Mutations in a nanobody designed against a PqqD family protein

The target is a PqqD family protein from Bacillaceae, or possibly one domain of it. The site combines a stretch of strand, nearby helices bearing hydrophobic and acidic side chains, and acidic loops.

Target sequence: MKKKIYILKKDIFFDKNPEGIFILSPKGETLILDDEVAMVIWKEFNENSHLTNENLVGKLLIDFNLDVTFKERVENDVTRFFAELLNHGLIEEREYELHESIH

Starting nanobody: EVQLVESGGGLVQAGGSLRLFCAASGFTVSTYVMAWLRQAPGKRREWVATILRSGGTIYADSVKDRFTISRDNAKNTVSLQMNSLKPEDTAIYFCARMDNRITTPKEESFTYWGQGTQVTVSS

Predicted structure:
């Protein structure tokens, strides 16, 4: 079974200030995250070796005290934001094959 | 439905001042990144100023210290105060809303904008 994981690119410079998170992209552009959800996701990328859509969605539901009826909306939001992060060269998408032994 | 309606444009002499207004409907301006862009005849539309969700502001170098972007959350409007106007400020000015969560001061980052309001600065 193949799973998609997302990893923060190396050597991304950023600075957090009261107005948001200011990121210098690999393309030399200044990018700004000033939305609470975006800033939580950015923090998760910096604190973990990789993220999956499912793990991040689960964390967001908890952090923002949203019940399961919001799951699809949050999944769509995360998917759209990951596409933005990919487009700006901030994260990578990788797949790996999950093989499990019976233990 | 989302609508942005610009107003306040007109003819003004160089060195003068003008205030533009953007009335928004169908959404709350404070929950989105809002901006002003302008397009001079025969030129590409260029970014002028941005107001972040936090209220922080960012300006193009060409208008820094002369223009001020602000918003009035009670009236659901965004404004652009333009001082010390120059003939090169002559353009159609557009109010714009960004739908993306990543903010960049580039025209392609904006999804909605209005019809624009003409500003003409005479020498």
């Amino acid at each position: 079974m193949k799973k998609k994981i997302y990893i923060l690119k190396k050597d991304i410079f950023f600075d957090k200030n009261p107005e948001g998170i200011f990121i210098l992209s690999p393309k030399g552009e200044t990018l700004i995250l000033d939305d609470e959800v975006a800033m939580v996701i950015w923090k998760e990328f910096n604190e973990n070796s990789h993220l999956t859509n499912e793990n991040l969605v689960g964390k967001l539901l908890i952090d923002f005290n949203l019940d399961v009826t919001f799951k699809e909306r949050v999944e769509n939001d995360v998917t759209r934001f990951f596409a933005e992060l990919l487009n700006h060269g901030l994260i990578e998408e990788r797949e790996y094959e999950l093989h499990e032994s019976i233990h | 439905e989302v609508q942005l309606v610009e107003s306040g444009g007109g003819l003004v002499q160089a060195g003068g001042s003008l205030r533009l207004f953007c009335a928004a409907s169908g959404f709350t301006v404070s929950t989105y990144v809002m901006a002003w862009l302008r397009q001079a005849p025969g030129k590409r539309r260029e970014w002028v100023a941005t107001i972040l969700r936090s209220g922080g502001t960012i300006y193009a170098d060409s208008v820094k210290d002369r223009f001020t972007i602000s918003r009035d959350n009670a009236k659901n409007t965004v404004s652009l105060q333009m001082n010390s106007l120059k003939p090169e400020d002559t353009a159609i000015y557009f109010c714009a809303r960004m739908d993306n969560r990543i903010t960049t001061p580039k025209e392609e980052s904006f999804t909605y904008w209005g019809q624009g309001t003409q500003v003409t600065v005479s020498s």

Residues are numbered sequentially along each chain, without an antibody scheme. On the target, the strand runs from E29 to L33, the helices contribute V37, A38, D77, F81, E84, L85 and H88, and the loops add P18, E19, D34, D35 and L90. The nanobody engages the site through two of its binding loops, CDR2 and CDR3.

All structures and effects here are computed, and none is confirmed by experiment. Each variant is made from and compared with the reference, the best design so far, which is initially the starting nanobody.

1. What does R53L do in CDR2? It is predicted to be strongly deleterious. The binder's R53 forms a salt bridge and a backbone hydrogen bond with target D34, and lies against both D34 and D35. With leucine, the model cannot place the nanobody reliably, which suggests that this acidic loop needs a positive partner.

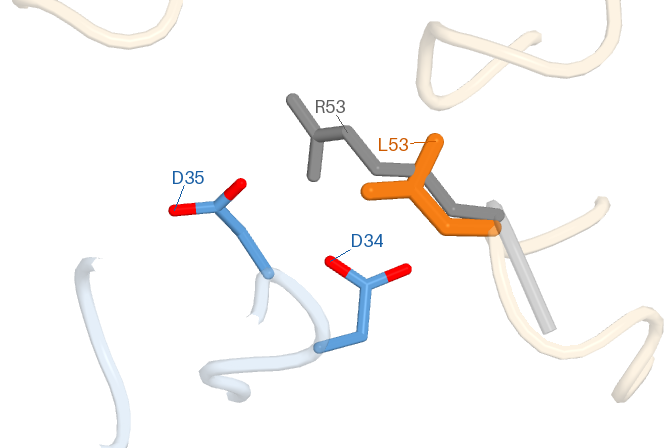
R53L is overlaid on the reference pose, with the old side chain in gray, the new one in orange and target D34 and D35 in blue. These views use one predicted model apiece and draw its polar contacts as dashes; the description keeps to bonds found in a majority of the models.

2. How does T103L fare in CDR3? Predicted binding is greatly reduced. The binder's T103 rests against target I32, and their backbones share a hydrogen bond, whereas the variant has no dependable binding position. Threonine branches at its beta carbon, which favors an extended backbone, so the longer leucine, branching farther out, may suit this close strand pairing poorly.

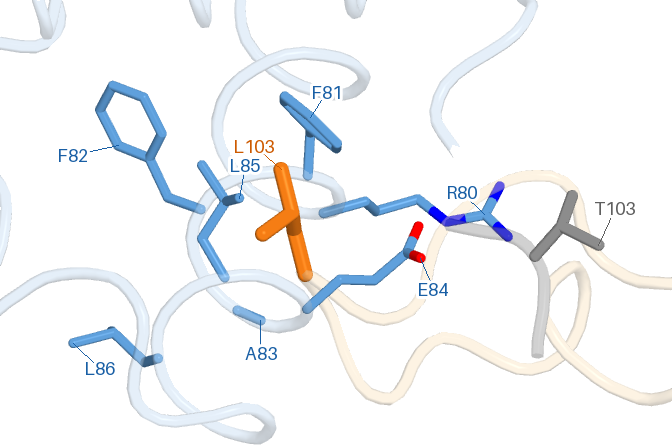
T103L is superimposed on the reference pose, with target residues R80 through L86 drawn.

3. And a charged residue at the same place, T103K? This variant is much less likely to bind, by the model. No trustworthy complex emerges, so the fate of the pairing with target I32 is unknown. A positive charge might seem attractive near target D34, but lysine is long and flexible, and shape probably matters more here.

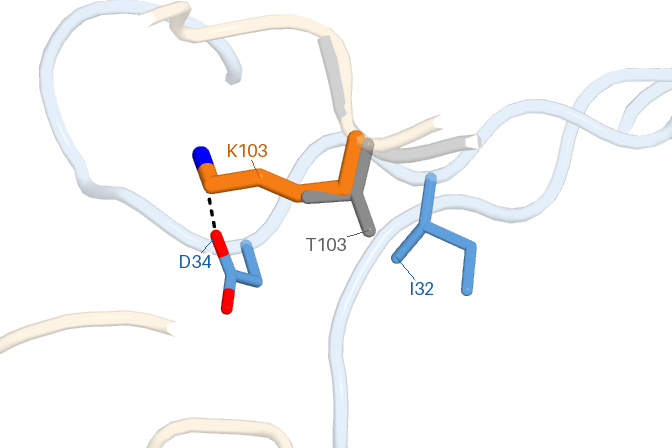
T103K is shown beside target I32 and D34.

4. What follows from I102Y, one position earlier in CDR3? The modelled interface deteriorates sharply. The binder's I102 nestles between strand and helix, touching target L31, L33, F81, E84, L85 and H88, with a backbone hydrogen bond to E84. The tyrosine variant finds no convincing fit, presumably because this largely hydrophobic pocket cannot take a bulky ring with a polar tip.

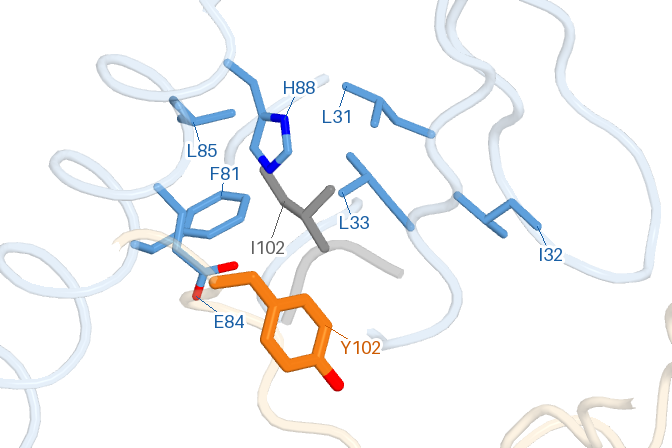
I102Y is laid onto the reference pose among target L31, I32, L33, F81, E84, L85 and H88.

5. What about N100P, also in CDR3? The predicted effect is strongly negative. The binder's N100 leans on target E84, while the placement of the proline variant is uncertain. Proline restricts the backbone and removes its amide hydrogen, so it may distort the segment that presents the binder's R101 and I102 to the target.

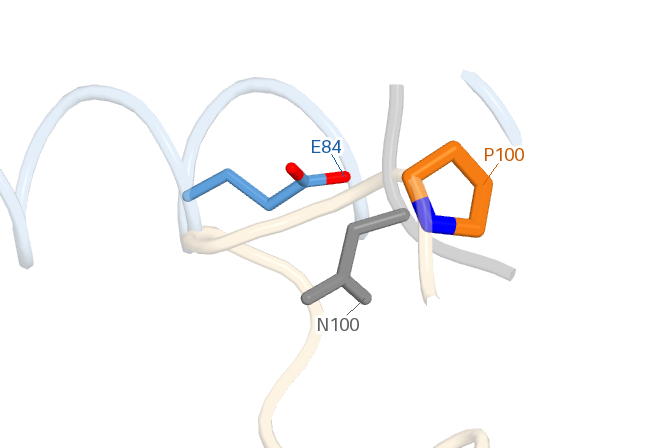
N100P appears on the reference pose next to target E84.

6. Farther along CDR3, what is the effect of K106I? Predicted binding is severely reduced. The binder's K106 makes a salt bridge with target E29 at the start of the strand. Isoleucine cannot supply that charge, and the model settles on no clear arrangement, suggesting that the ion pair helps hold this part of the loop on the target.

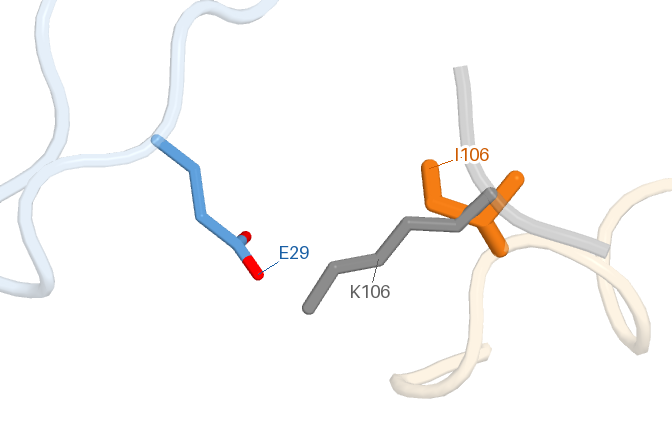
K106I is overlaid on the reference pose beside target E29.

7. Back at position 103, what does T103V bring? It is predicted to be beneficial, and the variant becomes the reference. Valine keeps both the backbone hydrogen bond and the packing that threonine has with target I32. It has nearly the same branched shape, with a methyl in place of the hydroxyl, so the gain plausibly comes from offering I32 a more hydrophobic neighbor without extra bulk.

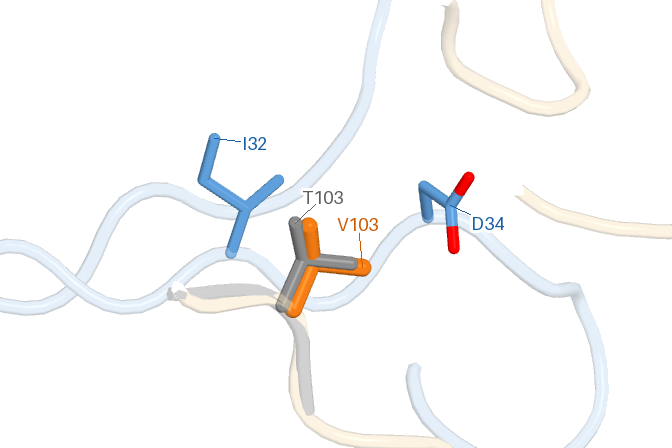
T103V is drawn with target I32 and D34.

8. What happens with one more carbon, in V103I? The modelled interface deteriorates, and valine stays. Isoleucine preserves the hydrogen bond and packing with target I32 and also reaches target D34, but the nanobody shifts on the site. The added contact may therefore reflect crowding, even though the beta branch is retained.

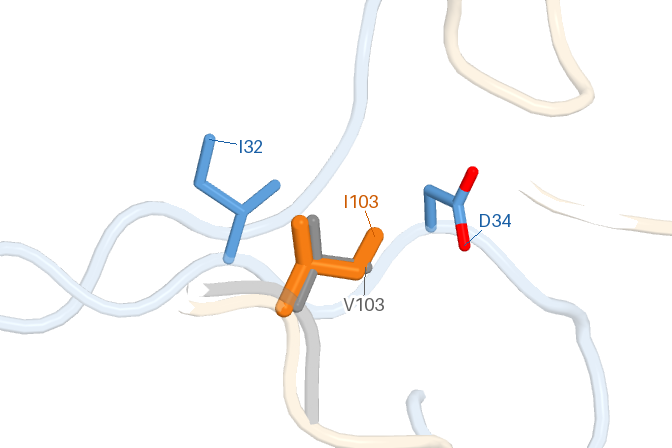
V103I is shown alongside target I32 and D34.

9. Turning to CDR2, how does L52Y compare? By the model, it is far less likely to bind. In the reference, the binder's L52 sits against target D34, while the variant yields no reliable geometry to inspect. One possibility is that a rigid aromatic ring cannot fit where leucine does without disturbing the rest of CDR2.

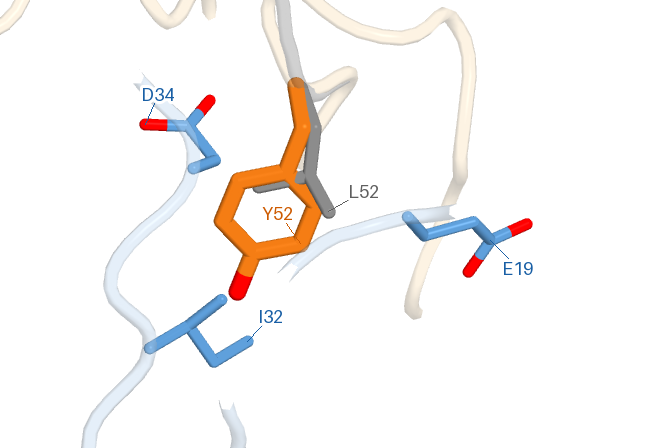
L52Y is superimposed on the reference pose near target E19, I32 and D34.

10. Two residues along, what does S54T do? Predicted binding is improved, and the mutation joins T103V in the reference. The binder's S54 only grazes target E19, whereas threonine hydrogen-bonds to the E19 backbone and packs against target E19 and D34. Its extra methyl probably fills a little space and helps orient the hydroxyl.

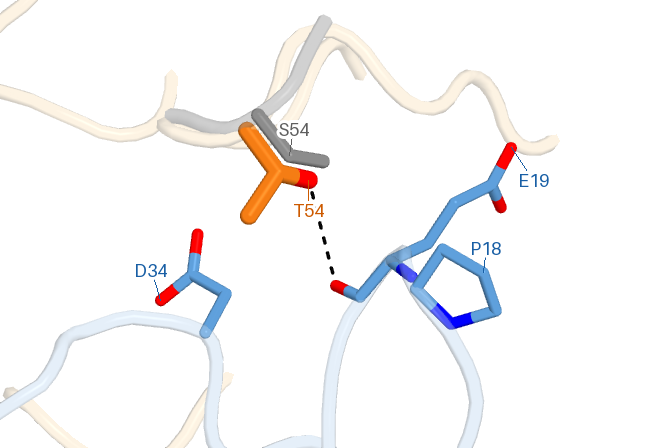
S54T appears with target P18, E19 and D34.

11. What comes of P105Q in CDR3? The modelled interface improves greatly, and this mutation is carried forward too. Proline just brushes target T30, and glutamine makes only glancing contact with target T30 and I32, so the contacts do not explain a gain of this size. Releasing proline's backbone constraint may let the loop lie more comfortably along the strand.

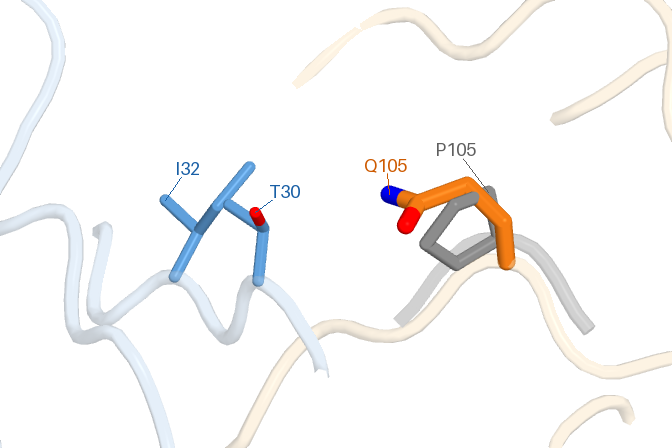
P105Q is drawn beside target T30 and I32.

12. On this new reference, how does R53Y behave? It is predicted to be highly deleterious. Tyrosine keeps the backbone hydrogen bond to target D34 but gives up arginine's salt bridge and packing there, resting on target D35 instead. The binder's T54 gains a backbone hydrogen bond to D34 while losing its bond and packing with target E19. As with leucine, the missing positive charge is a likely cause.

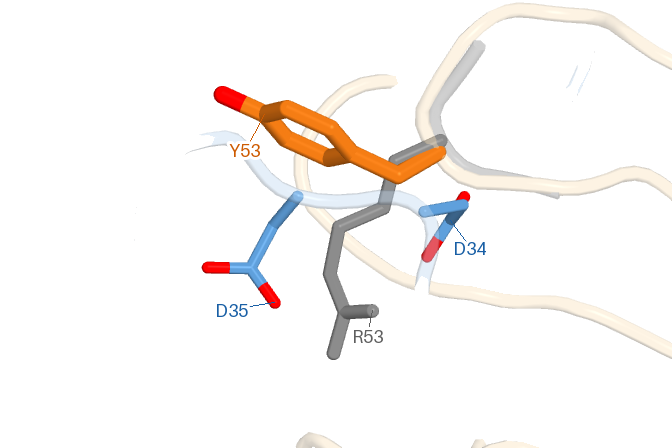
R53Y is shown with target D34 and D35.

13. What does an aromatic ring do at position 103, in V103Y? Predicted binding is much reduced. Like valine, tyrosine pairs its backbone with target I32 and packs against it, so the contacts alone give no reason for the drop. Together with the leucine, lysine and isoleucine variants, it suggests that this position prefers a small side chain.

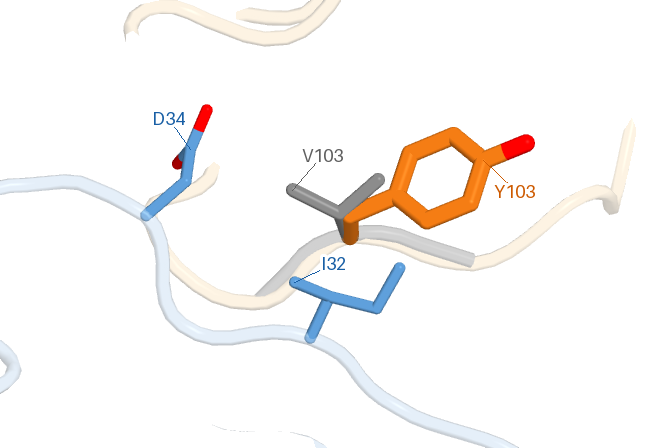
V103Y appears next to target I32 and D34.

14. How about R101W in CDR3? It is predicted to be about neutral, and the reference keeps arginine. The binder's R101 forms salt bridges with target D35 and D77, touches V37 and F81, and makes a backbone hydrogen bond to E84. Tryptophan retains that bond and spreads over target D35, V37, A38, D77, F81 and E84. Either the broader packing offsets the lost salt bridges, or they contribute little.

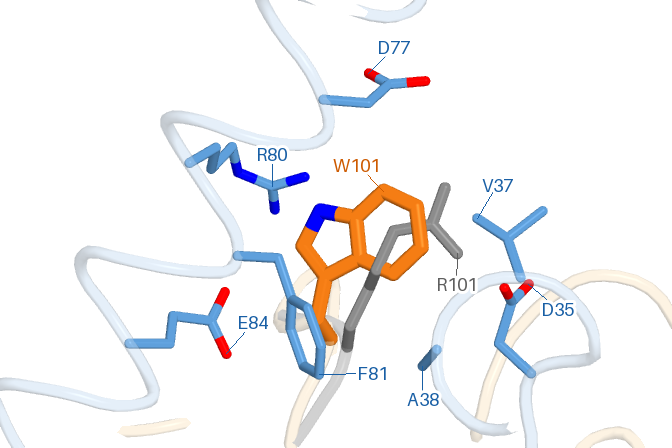
R101W is drawn among target D35, V37, A38, D77, R80, F81 and E84.

15. Where does a different ring, R101Y, leave the design? Predicted binding is essentially unchanged, and the reference stands. Tyrosine trades arginine's salt bridges for hydrogen bonds to target D77 and R80, and lies against both, as well as F81 and E84. The backbone bond to target E84 persists, so the position seems to accommodate different sets of polar contacts.

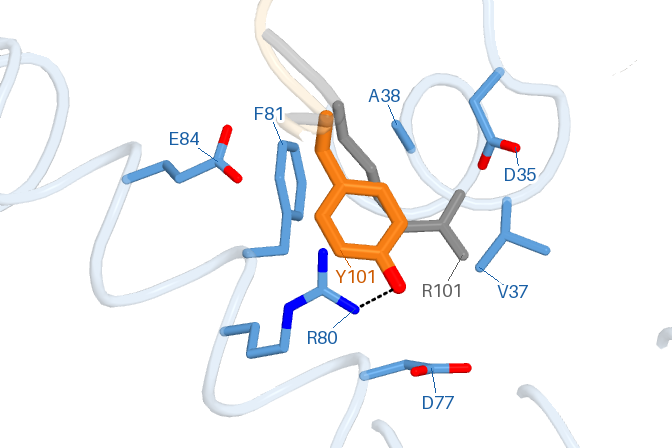
R101Y is shown with target D35, V37, A38, D77, R80, F81 and E84.

16. What if the side chain has neither ring nor charge, as in R101M? The variant is about as likely to bind as the reference, by the model, and is not retained. Methionine touches target A38 and F81 and keeps the backbone hydrogen bond to E84. Since it manages without salt bridges or a large ring, the F81 contact and backbone bond that it shares with arginine may be what counts.

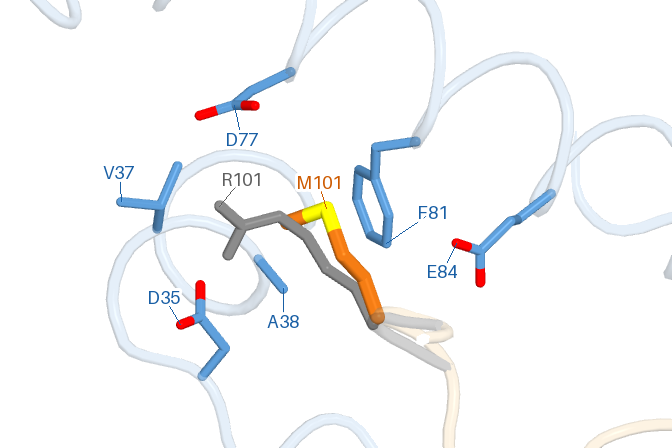
R101M appears amid target D35, V37, A38, D77, F81 and E84.

17. How does L52Y fare now that S54T and P105Q are present? The predicted effect is again strongly negative. Here leucine contacts target I32 and D34, while tyrosine leaves I32 and lies against E19 and D34. The binder's T54 also loses its hydrogen bond to the target E19 backbone and its packing with D34, which supports the idea that the ring disrupts the seating of CDR2.

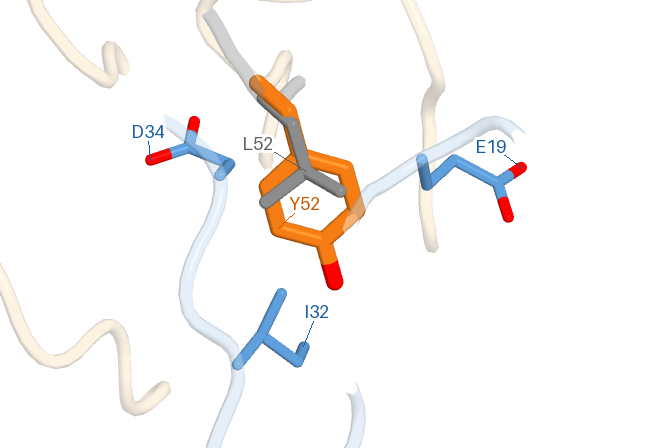
L52Y is drawn with target E19, I32 and D34.

18. What results from exchanging one positive residue for another, in R101K? The predicted effect is roughly neutral, so arginine remains. Lysine keeps the salt bridge to target D35 but not the one to D77, packs against A38 and F81, and preserves the backbone bond to E84. Once more, the exact pattern of charge pairs at this position appears to matter little.

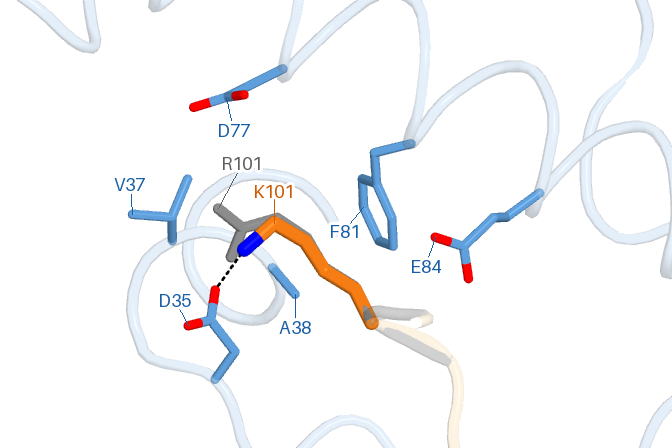
R101K is shown among target D35, V37, A38, D77, F81 and E84.

19. What does adding a side chain in CDR2 do, with G56N? The modelled interface deteriorates, and glycine is kept. The binder's G56 scarcely meets target E19. Asparagine packs against E19, but the binder's T54 loses its hydrogen bond and packing there, and the binder's L52 parts from target I32. The new contact seems to displace more useful ones.

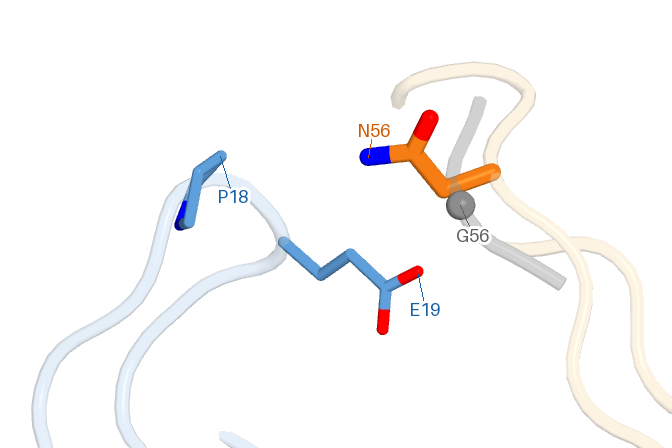
G56N appears beside target P18 and E19.

The best design overall is S54T+T103V+P105Q. Its predicted binding is greatly improved over the starting nanobody, and its interface is modelled with confidence.

Final nanobody: EVQLVESGGGLVQAGGSLRLFCAASGFTVSTYVMAWLRQAPGKRREWVATILRTGGTIYADSVKDRFTISRDNAKNTVSLQMNSLKPEDTAIYFCARMDNRIVTQKEESFTYWGQGTQVTVSS

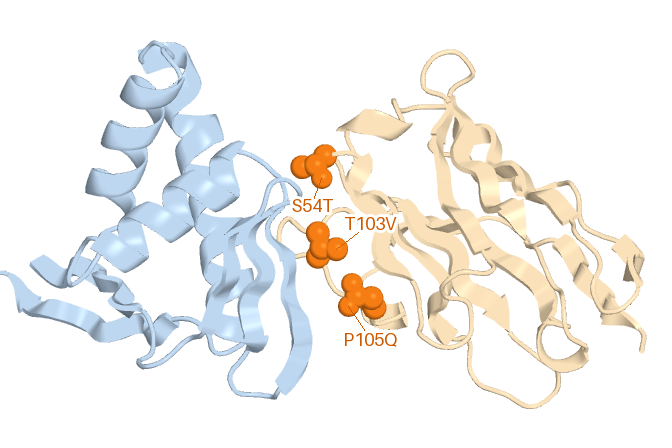
The whole final complex shows the target in pale blue, the binder in pale orange and the side chains that differ from the start as orange spheres.

What, then, does this target want from a binder? In CDR3, the predictions favor a closely fitted hydrophobic center: I102 in the pocket formed by target L31, F81, E84, L85 and H88, and a small, beta-branched V103 whose backbone pairs with target I32. The binder's N100 and T104 flank this center, touching target E84 and L31 respectively. Glutamine is strongly preferred to proline at binder position 105, although it makes little contact. Position 101 is permissive, with arginine, lysine, methionine, tyrosine and tryptophan all reaching target F81 and keeping the backbone bond to E84.

Near the two ends of the target strand, the predictions favor positive charges, with the binder's R53 facing target D34 and its K106 facing target E29. Elsewhere in CDR2 they favor modest size: leucine at 52, a threonine at 54 that bonds to the target E19 backbone, and glycine at 56. They argue against removing either charge, placing proline at binder position 100 or tyrosine at 52 or 102, and going larger than valine at 103. In these models, an extra contact is worth little when it unsettles the ones around it.